# Side-chain swaps in a nanobody against polyketide cyclase/dehydrase

Target, polyketide cyclase/dehydrase: MSENERLIQAPVPDVFDVLTDGWTYAAWVVGASRVRAVEPGWPQPGHRIHHSVGVWPALINDTTTVEQYEPNRFLQLRVRAWPTGEGQVEFVATDRGGQCHLVMREKAVKGPAAMVPQAALDPILSLRNTETLRRLALLVQRQT

Starting nanobody, numbered sequentially: EVQLVESGGGLVQAGGSLRLSCVASGITFTGGIMAWYRQPPGNERDWVATISAYYTQYADSVKGRFTVSRDNAKNTLYLQMNSLEPEDTATYYCWDLRNQIWGQGTLVTVSS

This is the structural model for those sequences.
């Protein structure tokens, strides 16, 4: 399981306003090209974002589903990328002096990517997710 | 205590307009997602409209007739309802995602 962390210069609730706004995902999630729809109940468990993954014109349309959600503390997502498989992504937030310490974890859970040893996959995910957290921080801090 | 209080409901003739307000108290801000829902008599609560810092979104049944807006300085969410139909009769609720709270509701009755 890859793990990335960042201290974001904003309160935890401000970070979660962005994390729980499915329409923002293309702005900060590396690899997410666009959001096509967000189910009105997002981010309650079982609700989905319909998105495109990849670079134009080689886009794959798929979904991200909420597995668990704890306001201002935890968000766990199931990311589908047919035909390559499924991944699990989770965010854990803690308050650190009025700022948000955010931990992002990711692993492959189904399909061809899940057959790759985590030791080979984790460095790739870590590079991508370092940039994802950087974009998230910029987006959150611009709102404040 | 965080509270949401809706107002502006009432009786209106079909084709008329109403503006609902939802005033938030105990909340320090707003850029987060808020929404309007409605519950017709004897039915389940249905989604009406959503507003975030970036977008608005509407149920198909109200597109072009209803407009959601927000004044963050006043901690107030609005729903402008135009061209009202009897099928719009419901108790209207506001919802705040950040705090996971509902308002108490305001009744809208549209007579034919």
């Amino acid at each position: 399981m890859s793990e990335n962390e960042r201290l974001i210069q904003a309160p935890v609730p401000d970070v979660f306003d962005v994390l729980t706004d499915g329409w923002t995902y293309a702005a900060w999630v590396v690899g997410a090209s666009r959001v096509r729809a967000v189910e009105p109940g997002w981010p309650q468990p079982g609700h989905r974002i319909h998105h495109s993954v990849g670079v134009w014109p080689a886009l794959i349309n798929d979904t991200t589903t909420v597995e668990q959600y704890e306001p201002n503390r935890f968000l766990q997502l199931r990311v589908r990328a047919w035909p390559t498989g499924e991944g699990q992504v989770e965010f854990v937030a803690t308050d650190r002096g009025g700022q948000c310490h955010l931990v992002m974890r990711e692993k492959a859970v189904k399909g061809p990517a899940a057959m790759v040893p985590q030791a080979a996959l984790d460095p790739i995910l870590s590079l991508r997710n370092t940039e994802t957290l950087r974009r998230l921080a910029l987006l959150v801090q611009r709102q404040t | 205590e965080v509270q949401l209080v809706e107002s502006g409901g009432g009786l209106v003739q079909a084709g008329g307009s109403l503006r609902l307000s939802c005033v938030a108290s105990g909340i320090t801000f707003t850029g987060g997602i808020m929404a309007w829902y409605r519950q017709p008599p004897g039915n389940e609560r249905d989604w009406v409209a959503t507003i975030s810092a970036y977008y608005t979104q509407y149920a198909d049944s109200v597109k072009g007739r209803f407009t959601v807006s927000r004044d963050n300085a006043k901690n107030t969410l609005y729903l402008q309802m135009n061209s009202l139909e009897p099928e719009d009769t419901a108790t209207y609720y506001c919802w705040d995602l950040r705090n996971q709270i509902w308002g108490q509701g305001t009744l809208v009755t549209v007579s034919s």

Every structure and outcome here is predicted, and none comes from measurement.

## Step 1: Y55G

Problem: What happens when the binder's Tyr55, in CDR2, becomes glycine?

Solution: Predicted affinity falls sharply, and the starting sequence remains the working design. Tyr55 hydrogen-bonds to target Asp21 and rests against Asp21 and Trp23. Glycine has no side chain to do either, and no reliable binding pose emerges.

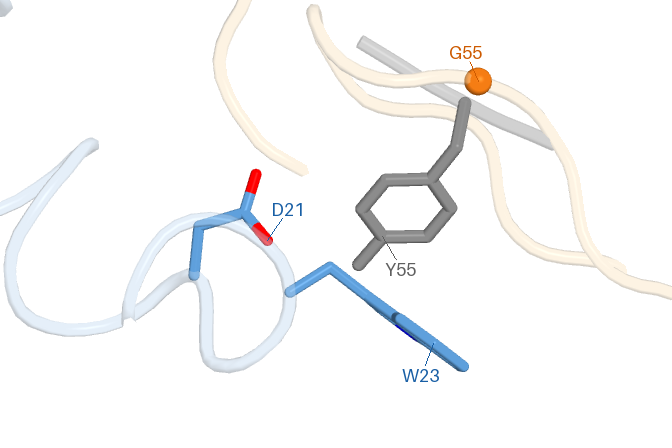
Y55G overlaid on the earlier pose, with the old side chain gray, the new residue orange, and target Asp21 and Trp23 blue. Here and below, any dashes link polar atoms that lie close in one sampled model; only those that persist from model to model count as bonds in the text.

## Step 2: L97N

Problem: How does polar asparagine compare with leucine at CDR3 position 97?

Solution: The swap is predicted to be neutral and is not kept. Both residues lie against target Pro43, which may explain the tie, although binder Tyr55 loses its contacts with target Asp21.

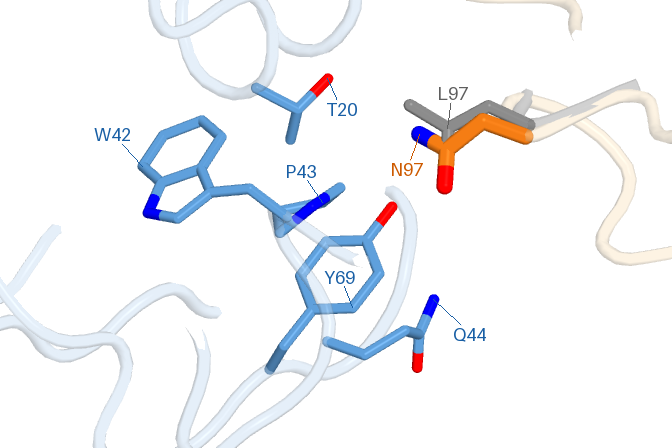
L97N among target Thr20, Pro43 and Tyr69.

## Step 3: I33T/R98L

Problem: What follows from pairing threonine at CDR1 position 33 with leucine at CDR3 position 98?

Solution: Computed binding drops steeply, and both are discarded. Binder Ile33 touches target Asp21, while Arg98 leans on target Pro13 and forms salt bridges with Asp14 and Asp17. The variant cannot be placed confidently. Losing the positive charge is a plausible cause, but neither swap is tested alone.

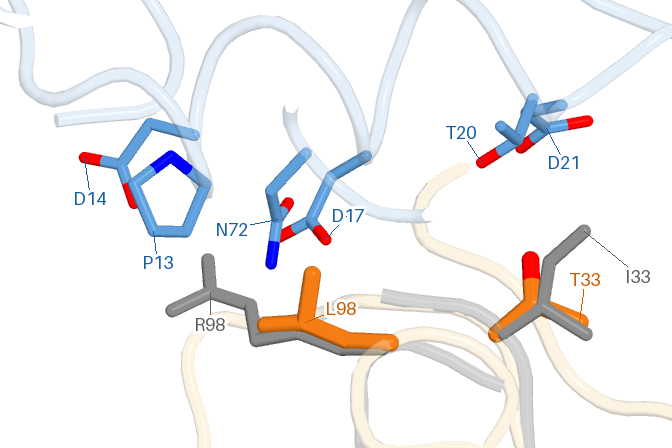
I33T/R98L on the earlier pose, near target Pro13, Asp14, Asp17 and Asp21.

## Step 4: I33Y

Problem: What if the binder's Ile33 becomes tyrosine?

Solution: This is predicted to be strongly deleterious, so isoleucine stays. No dependable complex results, perhaps because the ring is too large for the space isoleucine occupies against target Asp21.

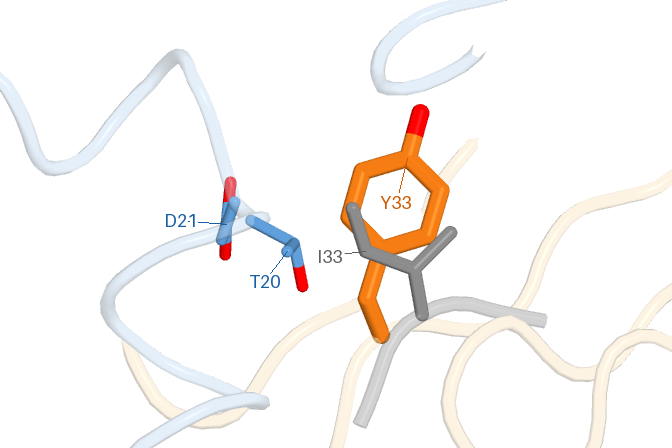
I33Y beside target Thr20 and Asp21.

## Step 5: G31T/Y55A

Problem: How does the binder fare with threonine at CDR1 position 31 and alanine at CDR2 position 55?

Solution: Predicted affinity rises, and both enter the working design. Gly31 only grazes target Asp17, whereas Thr31 hydrogen-bonds to target Gln143. Ala55 gives up tyrosine's contacts with target Asp21 but still meets Trp23. The new bond may outweigh that loss, though the two contributions cannot be separated.

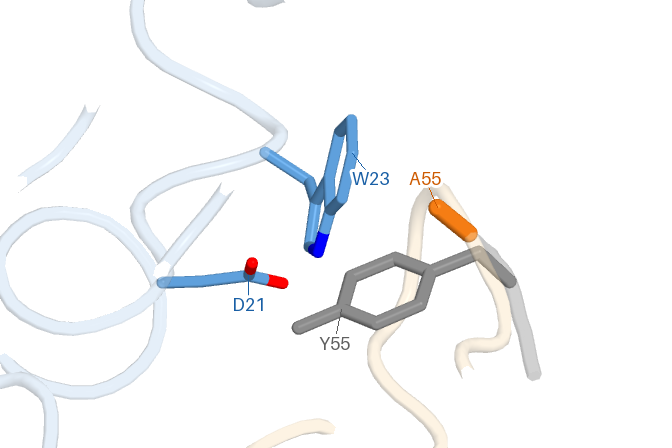
Y55A beside target Asp21 and Trp23.

## Step 6: A55D

Problem: What does aspartate do in place of the binder's new Ala55?

Solution: It is predicted to weaken binding greatly and is rejected. Alanine sets a methyl group against target Trp23, while the variant finds no convincing pose. A carboxylate probably suits neither that aromatic surface nor the target's nearby Asp21.

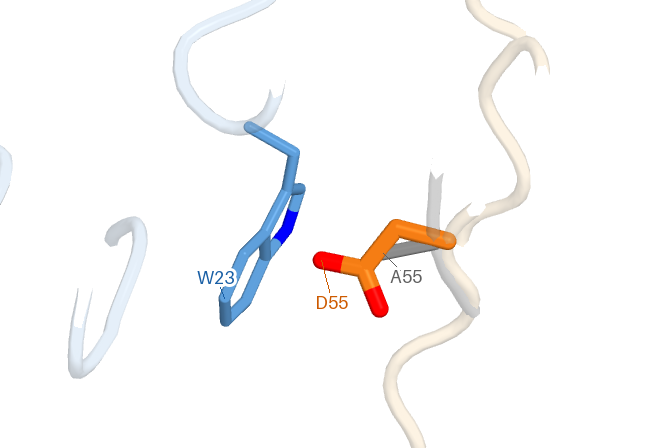
A55D on the earlier pose, beside target Trp23.

## Step 7: G32N/Q100K

Problem: What comes of asparagine at CDR1 position 32 together with lysine at CDR3 position 100?

Solution: Computed binding goes far down, and neither is retained. In the working design, Gly32 skims target Asp17 and Gln100 rests on target Pro71. The variant's placement is uncertain, and either crowding at 32 or the charge at 100 could be responsible.

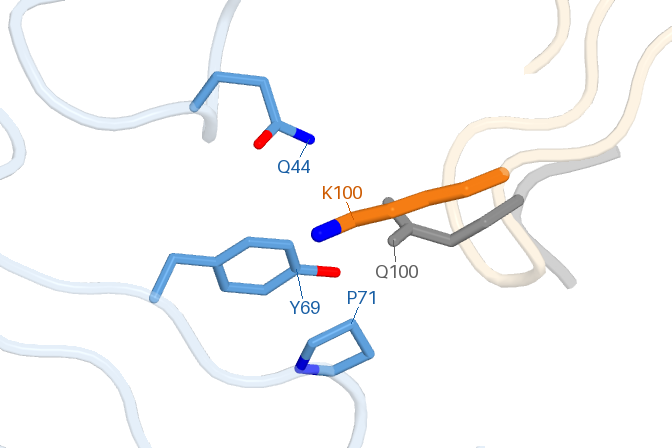
Q100K on the earlier pose, near target Gln44, Tyr69 and Pro71.

## Step 8: A55G

Problem: What is the effect of trimming binder Ala55 to glycine?

Solution: Predicted affinity plunges, so alanine remains. The methyl group that meets target Trp23 is gone, as is any reliable pose. Together with step 1, this suggests that position 55 needs some nonpolar contact, a backbone less flexible than glycine's, or both.

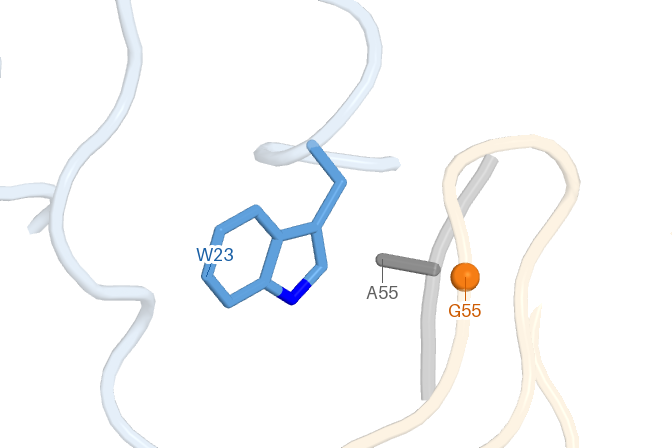
A55G on the earlier pose, next to target Trp23.

## Step 9: G32R

Problem: How does arginine perform at the binder's position 32?

Solution: The swap is predicted to be highly deleterious and is dropped. Gly32 lies just within reach of target Asp17. Arginine could in principle pair with that acid, yet no credible complex forms, suggesting too little room.

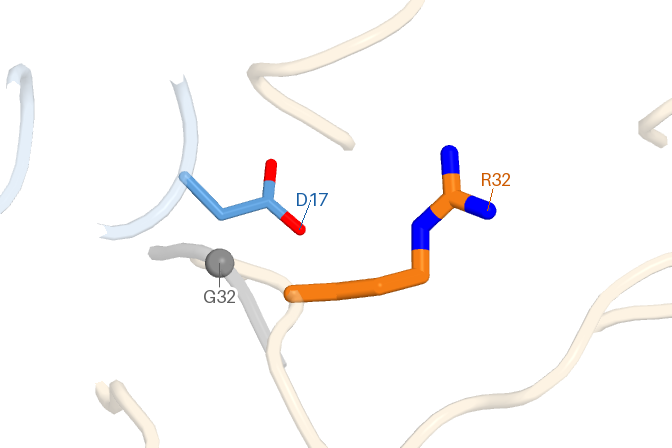
G32R near target Asp17.

## Step 10: T30D

Problem: What happens when Thr30, in CDR1, becomes aspartate?

Solution: Computed binding falls heavily, leaving the working design unchanged. Thr30 hydrogen-bonds to target Asp17. Aspartate would put one negative charge beside another, which may be why the variant has no settled pose.

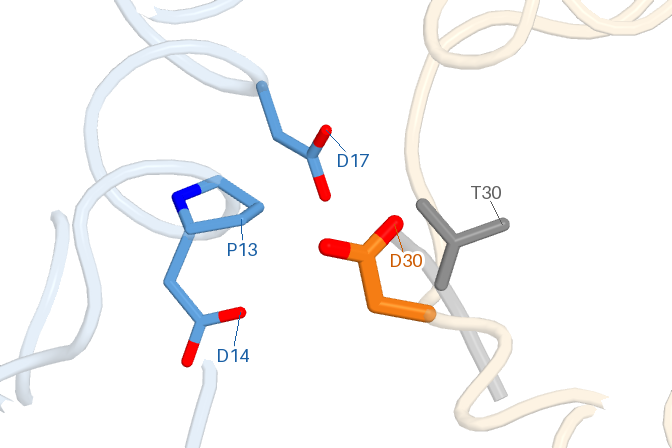
T30D on the earlier pose, near target Pro13, Asp14 and Asp17.

## Step 11: G32H

Problem: What if histidine replaces the binder's Gly32?

Solution: A large fall in affinity is predicted, and glycine stays. Its glancing contact with target Asp17 gives way to an uncertain placement. As with asparagine and arginine, the side chain may not fit, or the loop may need a backbone shape that favors glycine.

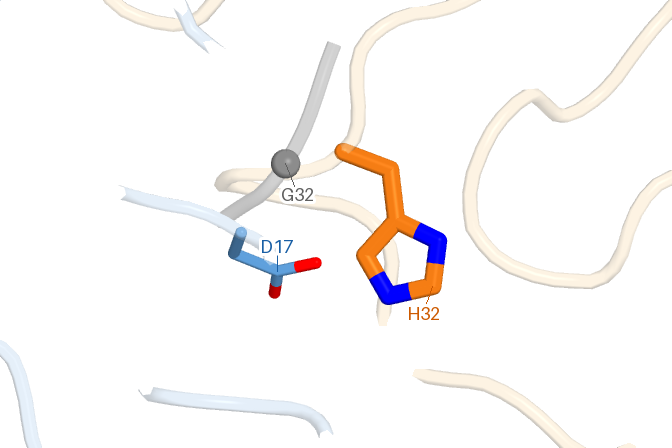
G32H near target Asp17.

## Step 12: T30E

Problem: How does glutamate compare with threonine at binder position 30?

Solution: It is predicted to weaken binding severely and is set aside. Threonine's hydrogen bond to target Asp17 is lost, and no trustworthy pose remains. Both acids behave alike, consistent with charge repulsion.

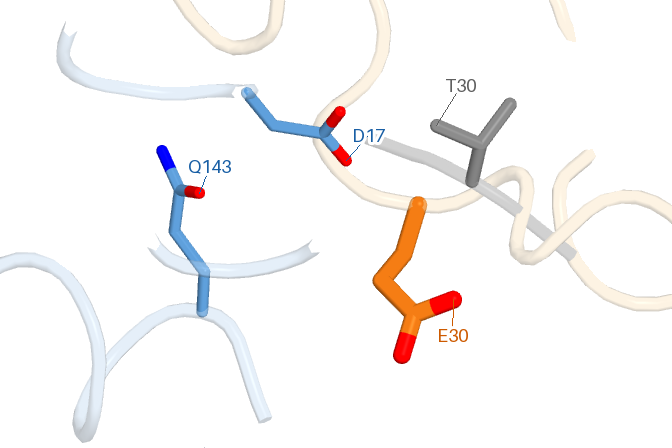
T30E on the earlier pose, with target Asp17 and Gln143.

## Step 13: S52N/Y54W

Problem: What results from enlarging two CDR2 residues, Ser52 to asparagine and Tyr54 to tryptophan?

Solution: Predicted affinity falls a long way, and the pair is discarded. Ser52 hydrogen-bonds to target Asp21, and Tyr54 lies against target Thr24. The variant does not dock convincingly. Added bulk at either site could explain this.

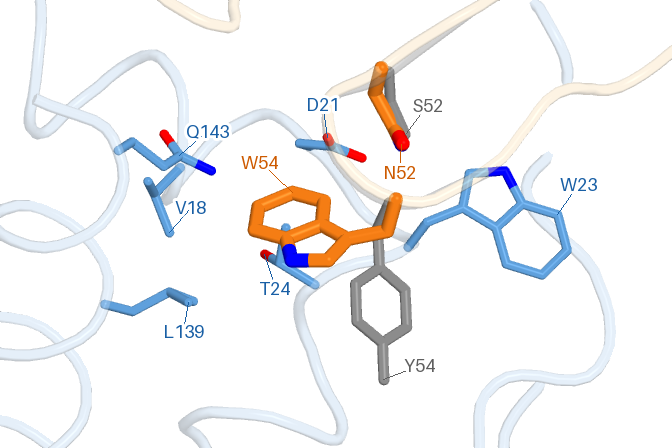
S52N/Y54W on the earlier pose, with target Asp21, Trp23, Thr24 and Gln143.

## Step 14: T50I

Problem: What does isoleucine do in place of Thr50 in CDR2?

Solution: Computed binding goes up, and Ile50 joins the working design. Threonine has no consistent target contact, but isoleucine reaches target Pro40. Its larger, nonpolar side chain likely suits the proline's hydrocarbon ring.

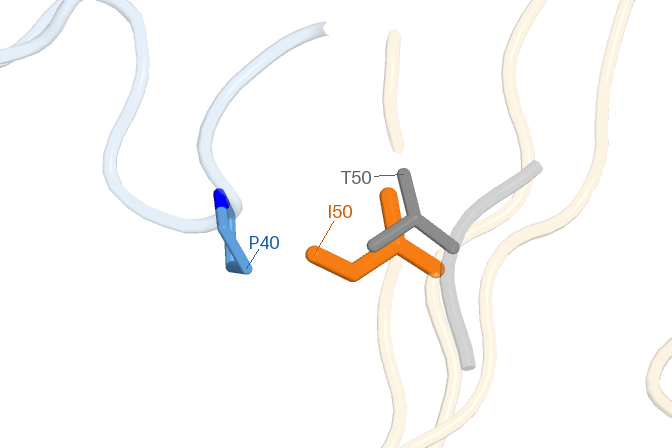
T50I beside target Pro40.

## Step 15: T30G

Problem: What follows when the binder's Thr30 becomes glycine?

Solution: The swap is predicted to be beneficial and is carried forward. Position 30 loses its hydrogen bond to target Asp17 and now only brushes it, but the backbone of binder Thr31 bonds to Asp17 instead. Binder Ser52 also loses its bond to target Asp21. Glycine may let CDR1 settle differently without introducing the charge that the acids bring.

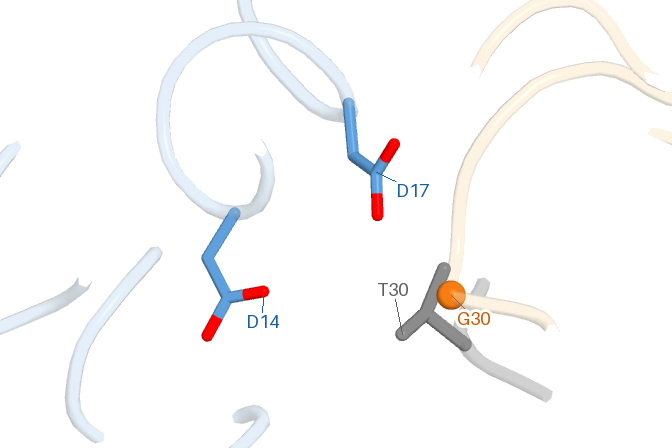
T30G near target Asp14 and Asp17.

## Step 16: L97N

Problem: How does asparagine at CDR3 position 97 fare in the current working design?

Solution: Predicted affinity is about level, so leucine stays. Asn97 trades contact with target Pro43 for hydrogen bonds to Thr20 and Tyr69, and the backbone of binder Gly32 gains one to target Asp17. These gains may merely offset the lost packing and the cost of stripping water from polar groups.

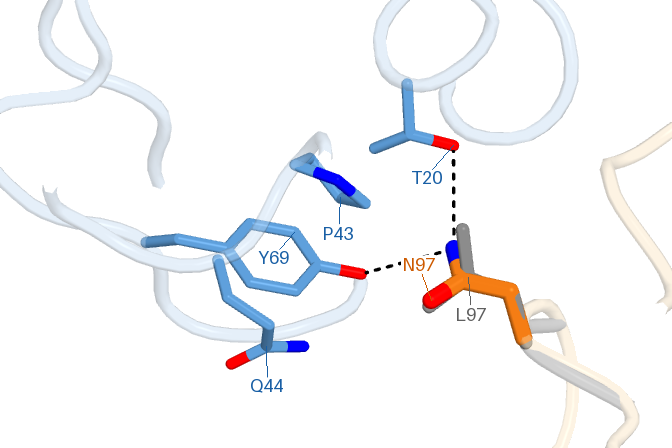
L97N with target Thr20, Pro43 and Tyr69.

## Step 17: S52V

Problem: What if valine replaces Ser52 in CDR2?

Solution: Computed binding goes down sharply, and serine is retained. Ser52 now makes only faint contact with target Asp21 and Trp23, so its contacts alone do not explain why the variant lacks a reliable pose. The site may be too tight or too polar for valine.

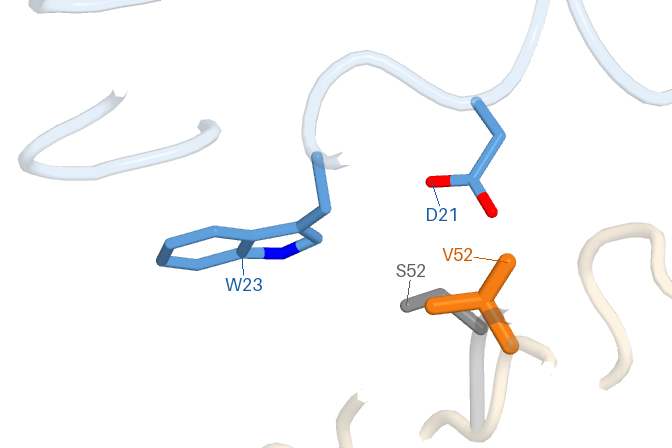
S52V on the earlier pose, beside target Asp21 and Trp23.

## Step 18: Y54Q/L97N

Problem: What comes of combining glutamine at CDR2 position 54 with asparagine at CDR3 position 97?

Solution: The pair is predicted to strengthen binding, and both are kept. Tyr54 lies against target Trp23, Thr24 and Ala27, whereas Gln54 keeps Thr24 and hydrogen-bonds to target Gln143. Asn97 preserves leucine's contact with target Pro43 and adds a bond to Tyr69.

Elsewhere in the binder, the Gly32 backbone bonds to target Asp17, and Ser52 regains its bond to target Asp21 as the Ala53 backbone loses one. Since L97N alone is predicted to be neutral, the gain likely involves Gln54, by itself or in concert with Asn97.

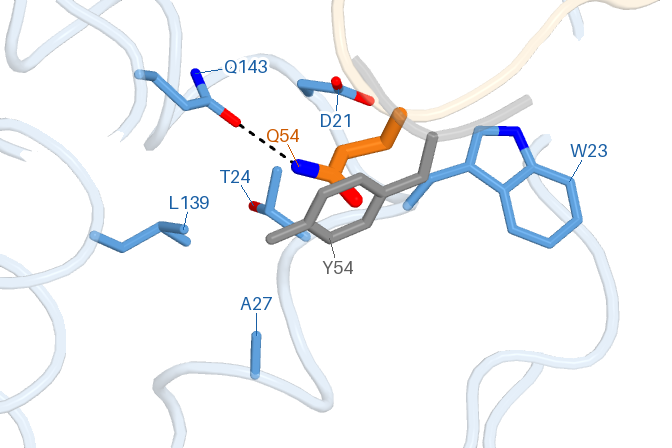
Y54Q among target Trp23, Thr24, Ala27 and Gln143.

## The resulting design: T30G/G31T/T50I/Y54Q/Y55A/L97N

The design from step 18 is the best overall, with predicted binding far stronger than at the start and a confidently modelled interface.

Final sequence: EVQLVESGGGLVQAGGSLRLSCVASGITFGTGIMAWYRQPPGNERDWVAIISAQATQYADSVKGRFTVSRDNAKNTLYLQMNSLEPEDTATYYCWDNRNQIWGQGTLVTVSS

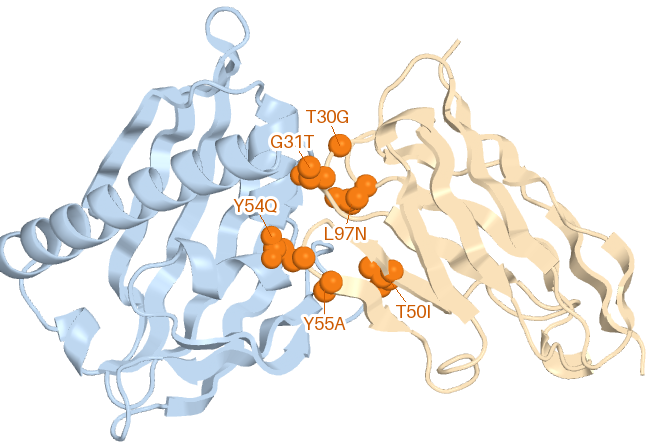
The final complex, with the target pale blue, the binder pale orange and the changed side chains as orange spheres.

## What this target wants

Near the target's Asp14 and Asp17, the predictions favor keeping binder Arg98 for its salt bridges, with glycine at 30 and 32 in a CDR1 whose backbone bonds to Asp17. Uncharged polar side chains supply further hydrogen bonds: Thr31 and Gln54 to target Gln143, Ser52 to target Asp21, and Gln57 to target Trp23.

The favored packing sets binder Trp47 and Ile50 against target Pro40, Ala55 against Trp23, Ile33 against Asp21, and Gln100 against Pro71. Binder position 97 accepts leucine or asparagine beside target Pro43.

In the binder, the predictions disfavor acids at 30 and 55, glycine at 55, large side chains at 32, tyrosine at 33 and valine at 52.